Q: What is the target, and where is the site?

A: It is a transcription elongation factor from Flavobacteriia, possibly just one domain. The site spans helices, strands and their neighbouring loops.

Q: Here is the target sequence: MLKINVVNKCEEVIQGSINRYKERVQELSDSLADNDASNDAEDDDGSGELMADFERYNNLKDEHEKLKRAFENISYGSGKTAVTEGALVSTDTNVFLISVSLGELTTDEGDKCFVISSNAPIYEAMKGLTTGDSFTFNGVTRRIIQIN

And here is the starting design, a 66-residue minibinder: MSEELKKVRDEISEILNKYKLYYDGIYELKEYREKGLKEMKKLLEKYKDNKEIVNEVKFYFYIFKY

A model of the two together, with the target as the first chain:
Amino acid sequence: MLKINVVNKCEEVIQGSINRYKERVQELSDSLADNDASNDAEDDDGSGELMADFERYNNLKDEHEKLKRAFENISYGSGKTAVTEGALVSTDTNVFLISVSLGELTTDEGDKCFVISSNAPIYEAMKGLTTGDSFTFNGVTRRIIQIN
Amino acid sequence: MSEELKKVRDEISEILNKYKLYYDGIYELKEYREKGLKEMKKLLEKYKDNKEIVNEVKFYFYIFKY
């Protein structure tokens, strides 16, 4: 598994989400403008649902733009030797990227990685460990095989 | 024994991918997230007498929360 492929896929997923939310916000904005322009009387309560959806998707967009900035502020460079922010941690079973919270991610090459933030409880179980160390989380022990 | 664990990990991965449980803020997928957590709980019940598998399922369970 190449670290660059995991990092690139993370960026693709985050930007894809932002783009989808932007599109949805634009569609709702257009619908609100059309509804307002055609509303000659106080007869349509659909504008309330459109406004609620607009605010919801706009909040999702803002949250994911924040997530993108957090992702970009992390250093993913070579030379990681311990489980720290920006490290790719390969275990005997799972691979983890210490980044932002994206869950399970599959690269275009078919490799599976869990992308977790430094706030995740599982990170506290492995933080600062090096190759050859083991950690236990929820009754399960994993051994660190490689850190990149 | 390790074949059962591999099979369970594949089942968990299918649940994660099918229901898109990676983001806490994705309201449009709220129903899918709830279905995914329900599926994870079904795995716990299905394998309740196998401690190794129960622990394996629990290992992934907290990824949904954070």

What do the outcomes rest on?

A: Every structure and effect is computed, not measured, with each variant's predicted interface compared against the running best.

Q: The binder's third helix takes Glu56 to Gln and Ile63 to Asp. Glu56 forms a salt bridge with target Arg142, and Ile63 packs against target Phe114. True or false: this costs predicted binding.

A: True, by a large margin. No reliable pose emerges. Removing a charge pair and putting a carboxylate against an aromatic ring could each be responsible.

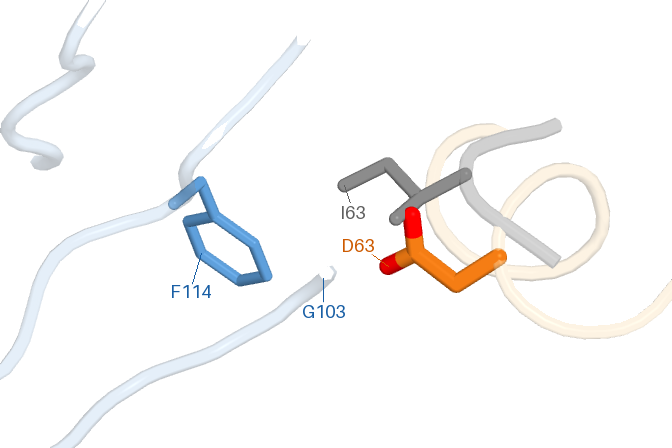
Ile63 to Asp near target Gly103 and Phe114, with the old side chain gray, the new one orange and target residues blue. In every panel, a dashed line is a polar contact in that particular model; some don't hold up in repeat predictions, and the text doesn't count them.

Q: What would you expect from Leu16 to Met and Tyr66 to Met? Leu16, in the first helix, rests on target Phe114; terminal Tyr66 has no steady contact.

A: Expect much weaker binding, with no dependable placement. Flexible methionine may fit less snugly than leucine, though the edits cannot be separated.

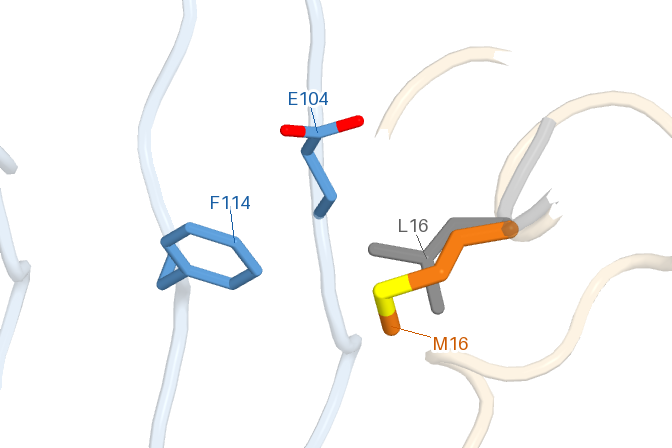
Leu16 to Met beside target Glu104 and Phe114.

Q: In the binder's loop, Lys20 has no steady partner and Tyr22 lies against target Leu102 and Gly103. Is predicted binding better after Lys20 to Ser and Tyr22 to Glu?

A: Far better, and both edits enter the running best. The pose shifts: Ser20 hydrogen-bonds to the backbone of target Glu104, while Glu22 makes no steady contact. Binder Asn17, Asp24 and Arg33 gain polar links to target Lys112, Arg20 and Ser101 respectively, and binder Ser13 loses its bond to Glu104. The gain may come from this reseating as a whole.

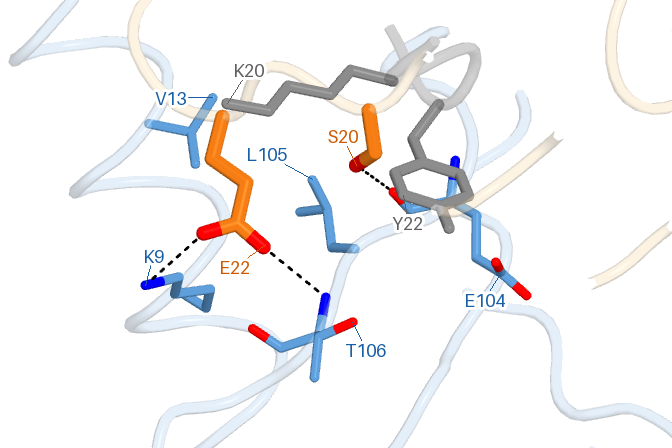
Tyr22 to Glu and Lys20 to Ser near target Val13, Glu104 and Leu105.

Q: Loop residue Leu21 has no steady contact, while Ile26 touches target His64 and Leu67. True or false: Leu21 to Tyr with Ile26 to Asp costs predicted binding.

A: False; it is about the same, so the running best stays. Binder Tyr21 meets target Val13, Ser17, His64 and Leu102, and Asp26 makes a backbone hydrogen bond with target Tyr21. Binder Glu28 gains a salt bridge as Asp24 loses one. Gains and losses plausibly cancel.

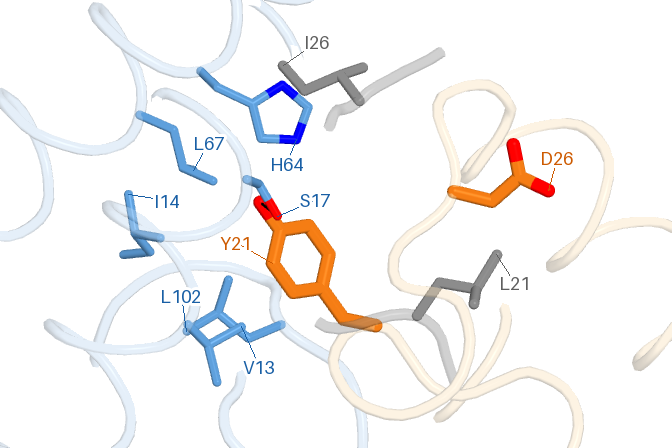
Leu21 to Tyr and Ile26 to Asp among target Val13, Ser17, His64, Leu67 and Leu102.

Q: What would you expect from Leu21 to Tyr with Leu16 to Asn? Of the old residues, only Leu16 has a steady partner, target Phe114.

A: Expect far weaker binding, without a trustworthy pose. Tyrosine was tolerated in the previous variant, so suspicion falls on the polar amide replacing a greasy contact.

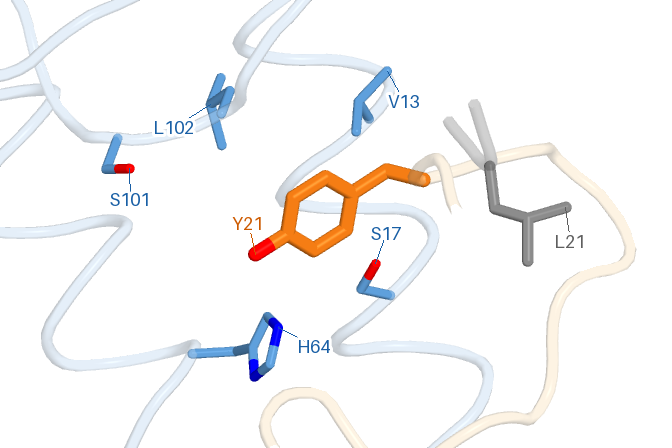
Leu21 to Tyr near target Val13, Ser17, His64 and Leu102.

Q: Binder Phe59 packs on target Ile122, Phe137, Val140 and Arg142, and Ile63 on Phe96, Phe114 and Ile122. Is predicted binding better after Phe59 to Leu and Ile63 to Arg?

A: No, it is much worse, and the placement becomes uncertain. Leucine may underfill this hydrophobic patch, and arginine would bring a charge into it.

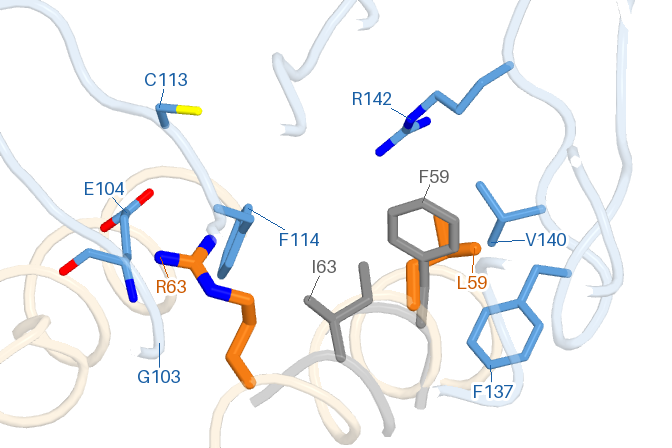
Phe59 to Leu and Ile63 to Arg near target Phe114, Phe137, Val140 and Arg142.

Q: In the binder's loop, Tyr23 grazes target Ser17 and Arg20, and Tyr27 leans on target Leu60. True or false: Tyr23 to Arg with Tyr27 to Arg costs predicted binding.

A: False; it is roughly retained, and neither edit is kept. Arg23 finds no steady partner, and Arg27 only brushes target Tyr21. With nearby contacts rearranging, neither ring seems essential in this pose.

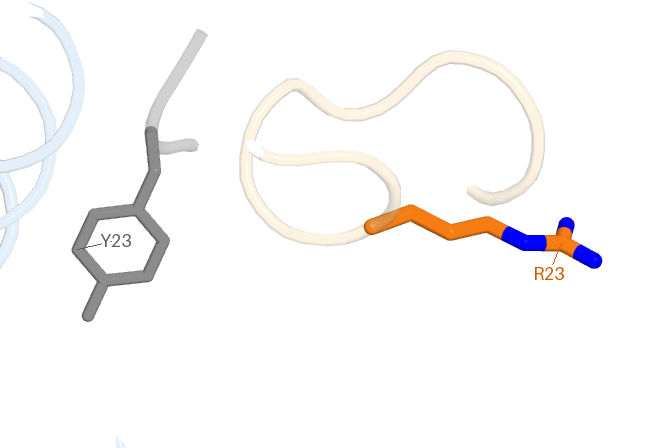
Tyr23 to Arg, with no target residue close enough to draw.

Q: What would you expect from Leu16 to Asn, Leu21 to Tyr and Ile26 to Asp together? Leu16 covers target Phe114, Leu21 has no steady partner, and Ile26 meets target His64 and Leu67.

A: Expect far weaker binding, with no convincing pose. The edits at 21 and 26 were neutral as a pair, which singles out Leu16 to Asn. Losing nonpolar packing on Phe114 is the likely cause.

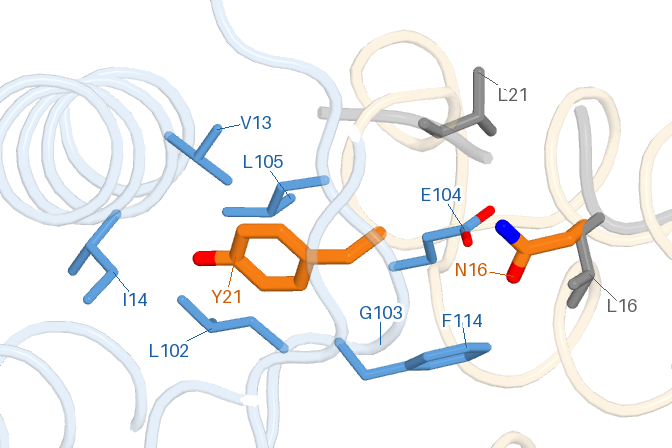
Leu21 to Tyr and Leu16 to Asn near target Val13, Leu102 and Phe114.

Q: Is predicted binding better after Tyr23 to Arg, Glu28 to Tyr and Ile63 to Leu? Tyr23 skims target Ser17 and Arg20, Glu28 skims target Tyr21, and Ile63 sits on target Phe96, Phe114 and Ile122.

A: No, it is far worse. Arg23 lacks a steady contact, Tyr28 packs on target Tyr21, and Leu63 keeps isoleucine's partners. Binder Asn17 loses target Lys112, and Tyr66 loses target Ala120. These changes do not clearly explain so large a drop.

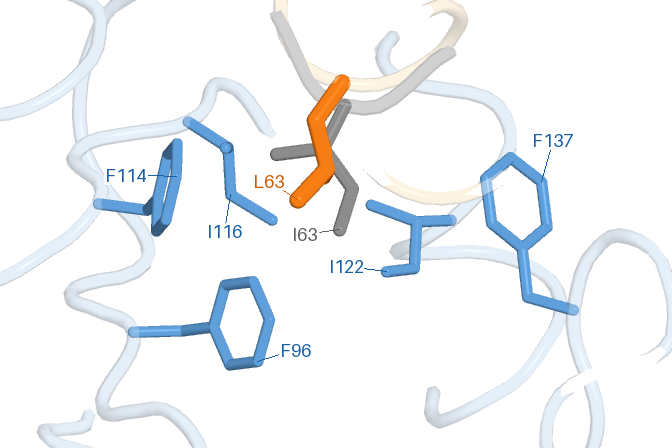
Ile63 to Leu among target Phe96, Phe114, Ile116, Ile122 and Phe137.

Q: Binder Tyr27 touches target Leu60, and Phe59 fills the patch around target Ile122 and Phe137. True or false: Tyr27 to Trp with Phe59 to Glu costs predicted binding.

A: True, heavily, and no credible pose remains. Burying glutamate in a hydrophobic patch is the likelier culprit, though tryptophan's bulk may contribute.

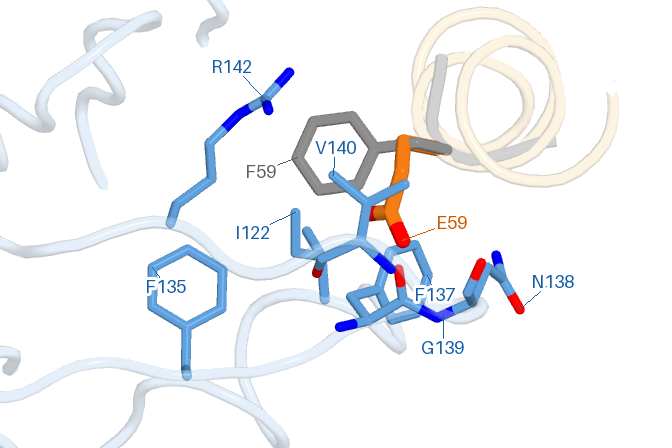
Phe59 to Glu near target Ile122, Phe137, Val140 and Arg142.

Q: What would you expect from Leu16 to Asn, Ile26 to Asp and Tyr27 to Gly? On the target, these residues touch Phe114, His64 with Leu67, and Leu60 respectively.

A: Expect much weaker binding, with the pose unresolved. Asn16 could account for that, and glycine may also loosen the loop.

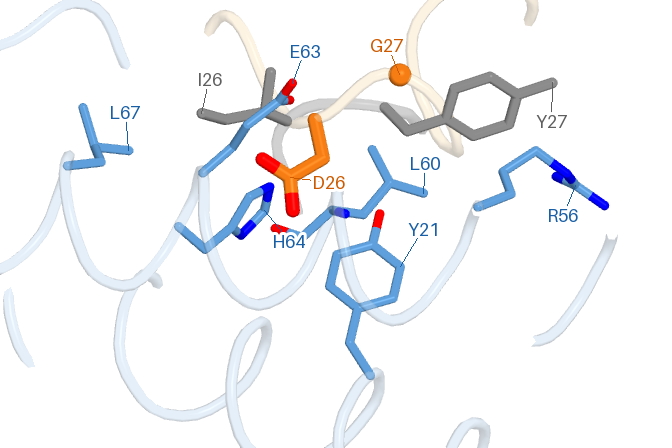
Ile26 to Asp and Tyr27 to Gly near target Tyr21, Leu60, His64 and Leu67.

Q: Is predicted binding better after Leu21 to Phe, Glu22 to Lys and Tyr27 to His? Of these loop residues, only Tyr27 holds a contact, with target Leu60.

A: Better, yes, and all three join the running best. Phe21 packs on target Val13, Ser17 and Leu102, His27 makes a backbone hydrogen bond with target Tyr21, and Lys22 has no steady partner. Binder Tyr23 gains target Gly16, while Asp24 loses its salt bridge. The new aromatic packing may help, but no edit can take sole credit.

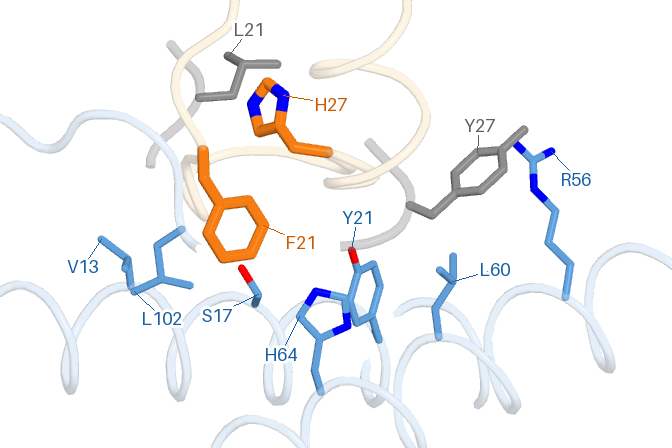
Leu21 to Phe and Tyr27 to His near target Val13, Ser17, Tyr21, Leu60 and Leu102.

Q: Binder Phe21 now rests on target Val13, Ser17 and Leu102, and Glu56 pairs with target Arg142. True or false: Phe21 to Tyr with Glu56 to Asn costs predicted binding.

A: True, severely, with no reliable placement. Tyrosine was tolerated at 21 in an earlier background, so the lost salt bridge is the stronger suspect.

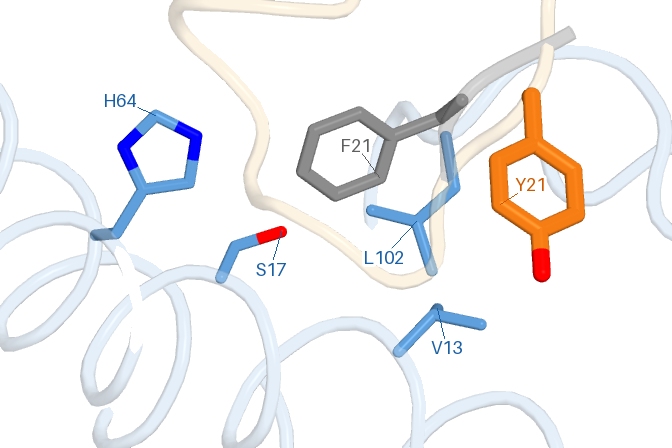
Phe21 to Tyr beside target Val13, Ser17, His64 and Leu102.

Q: What would you expect from Ser13 to Thr, Lys22 to Arg and Tyr66 to Asn? Ser13 grazes target Lys112 and Lys22 is unengaged. Tyr66 packs on target Ala120 and Pro121, with a backbone hydrogen bond to Ser101.

A: Expect far weaker binding. The pose shifts, Thr13 and Asn66 have no steady contacts, and Arg22 just brushes target Leu102 and Gly103. Binder Arg33 also loses target Ser101. Removing the terminal ring may release an anchor.

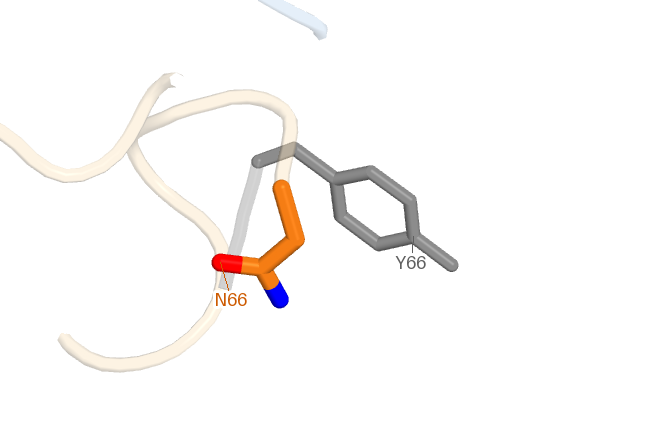
Tyr66 to Asn, with no target residue within drawing range.

Q: Is predicted binding better after Val8 to Ala, Lys22 to Glu and Ile26 to Asp? Val8, in the first helix, and Lys22 lack steady contacts; Ile26 now packs on target Arg24.

A: No, it is much worse. Ala8 stays unengaged, while Glu22 and Asp26 only graze target Val13 and Arg24 respectively. Binder Tyr23, His27 and Tyr60 each lose an interaction. Lost packing at 26 may matter, or alanine may weaken the binder's own fold.

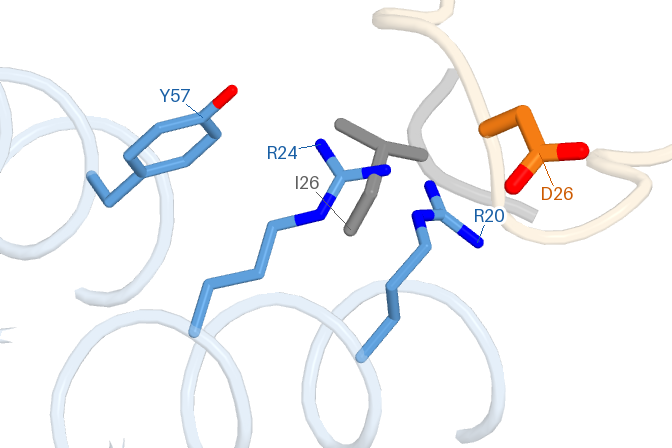
Ile26 to Asp near target Arg20, Arg24 and Tyr57.

Q: True or false: Lys22 to Glu, Ile26 to Asp and Phe61 to Tyr cost predicted binding. Ile26 lies on target Arg24, while Lys22 and third-helix Phe61 have no steady partners.

A: True, binding is predicted to fall. Glu22 and Tyr61 remain unengaged. Asp26 forms a salt bridge with target Arg24, but binder Tyr23 loses its hydrogen bond to target Glu12, and Phe64 leaves target Gly103. An exposed charge pair may not repay those losses.

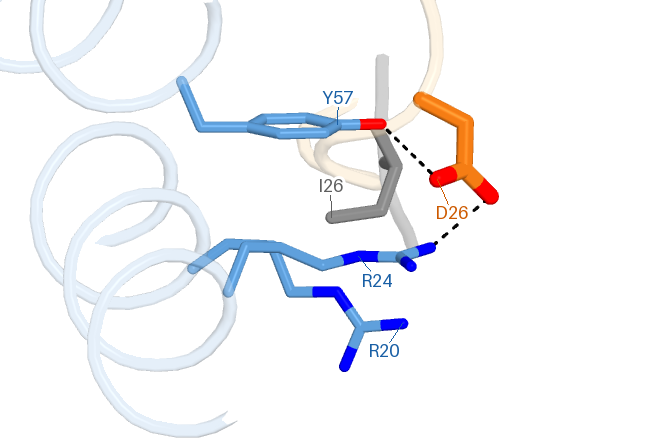
Ile26 to Asp beside target Arg20, Arg24 and Tyr57.

Q: Which design comes out best overall?

A: The one carrying Lys20 to Ser, Leu21 to Phe, Tyr22 to Lys and Tyr27 to His. Its modelled interface is confident and far better than the start's.

Its sequence is: MSEELKKVRDEISEILNKYSFKYDGIHELKEYREKGLKEMKKLLEKYKDNKEIVNEVKFYFYIFKY

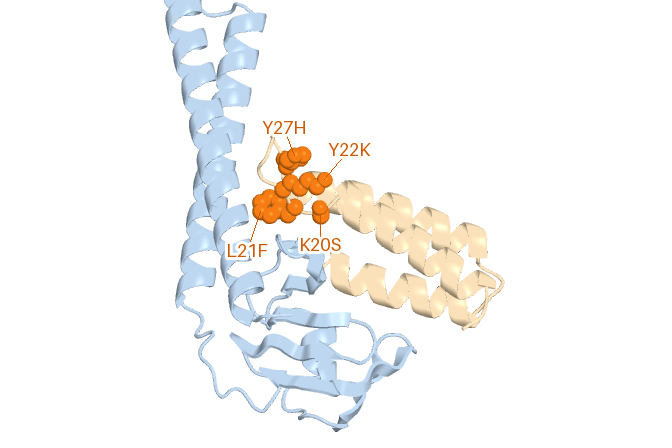
The whole final complex, with the target pale blue, the binder pale orange and side chains that differ from the start as orange spheres.

Q: What does this target want from a binder?

A: The predictions favor a hydrophobic centre: binder Leu16 and Ile63 against target Phe114, and Phe59 against target Ile122, Phe137 and Val140. Around it, they favor acidic Glu56 facing target Arg142 and aromatic Tyr66 over target Ala120 and Pro121.

The binder's loop appears more adaptable. The favored version has small, polar Ser20, aromatic Phe21 against target Val13 and Leu102, nonpolar Ile26 on target Arg24, and His27 beside target Tyr21.

The predictions argue against polar or charged side chains at 16, 59 and 63, and against neutralizing 56. Even conservative swaps in the centre appear only in much weaker variants. The evidence is clearest for Leu16 to Asn; the other preferences are inferred from combined edits.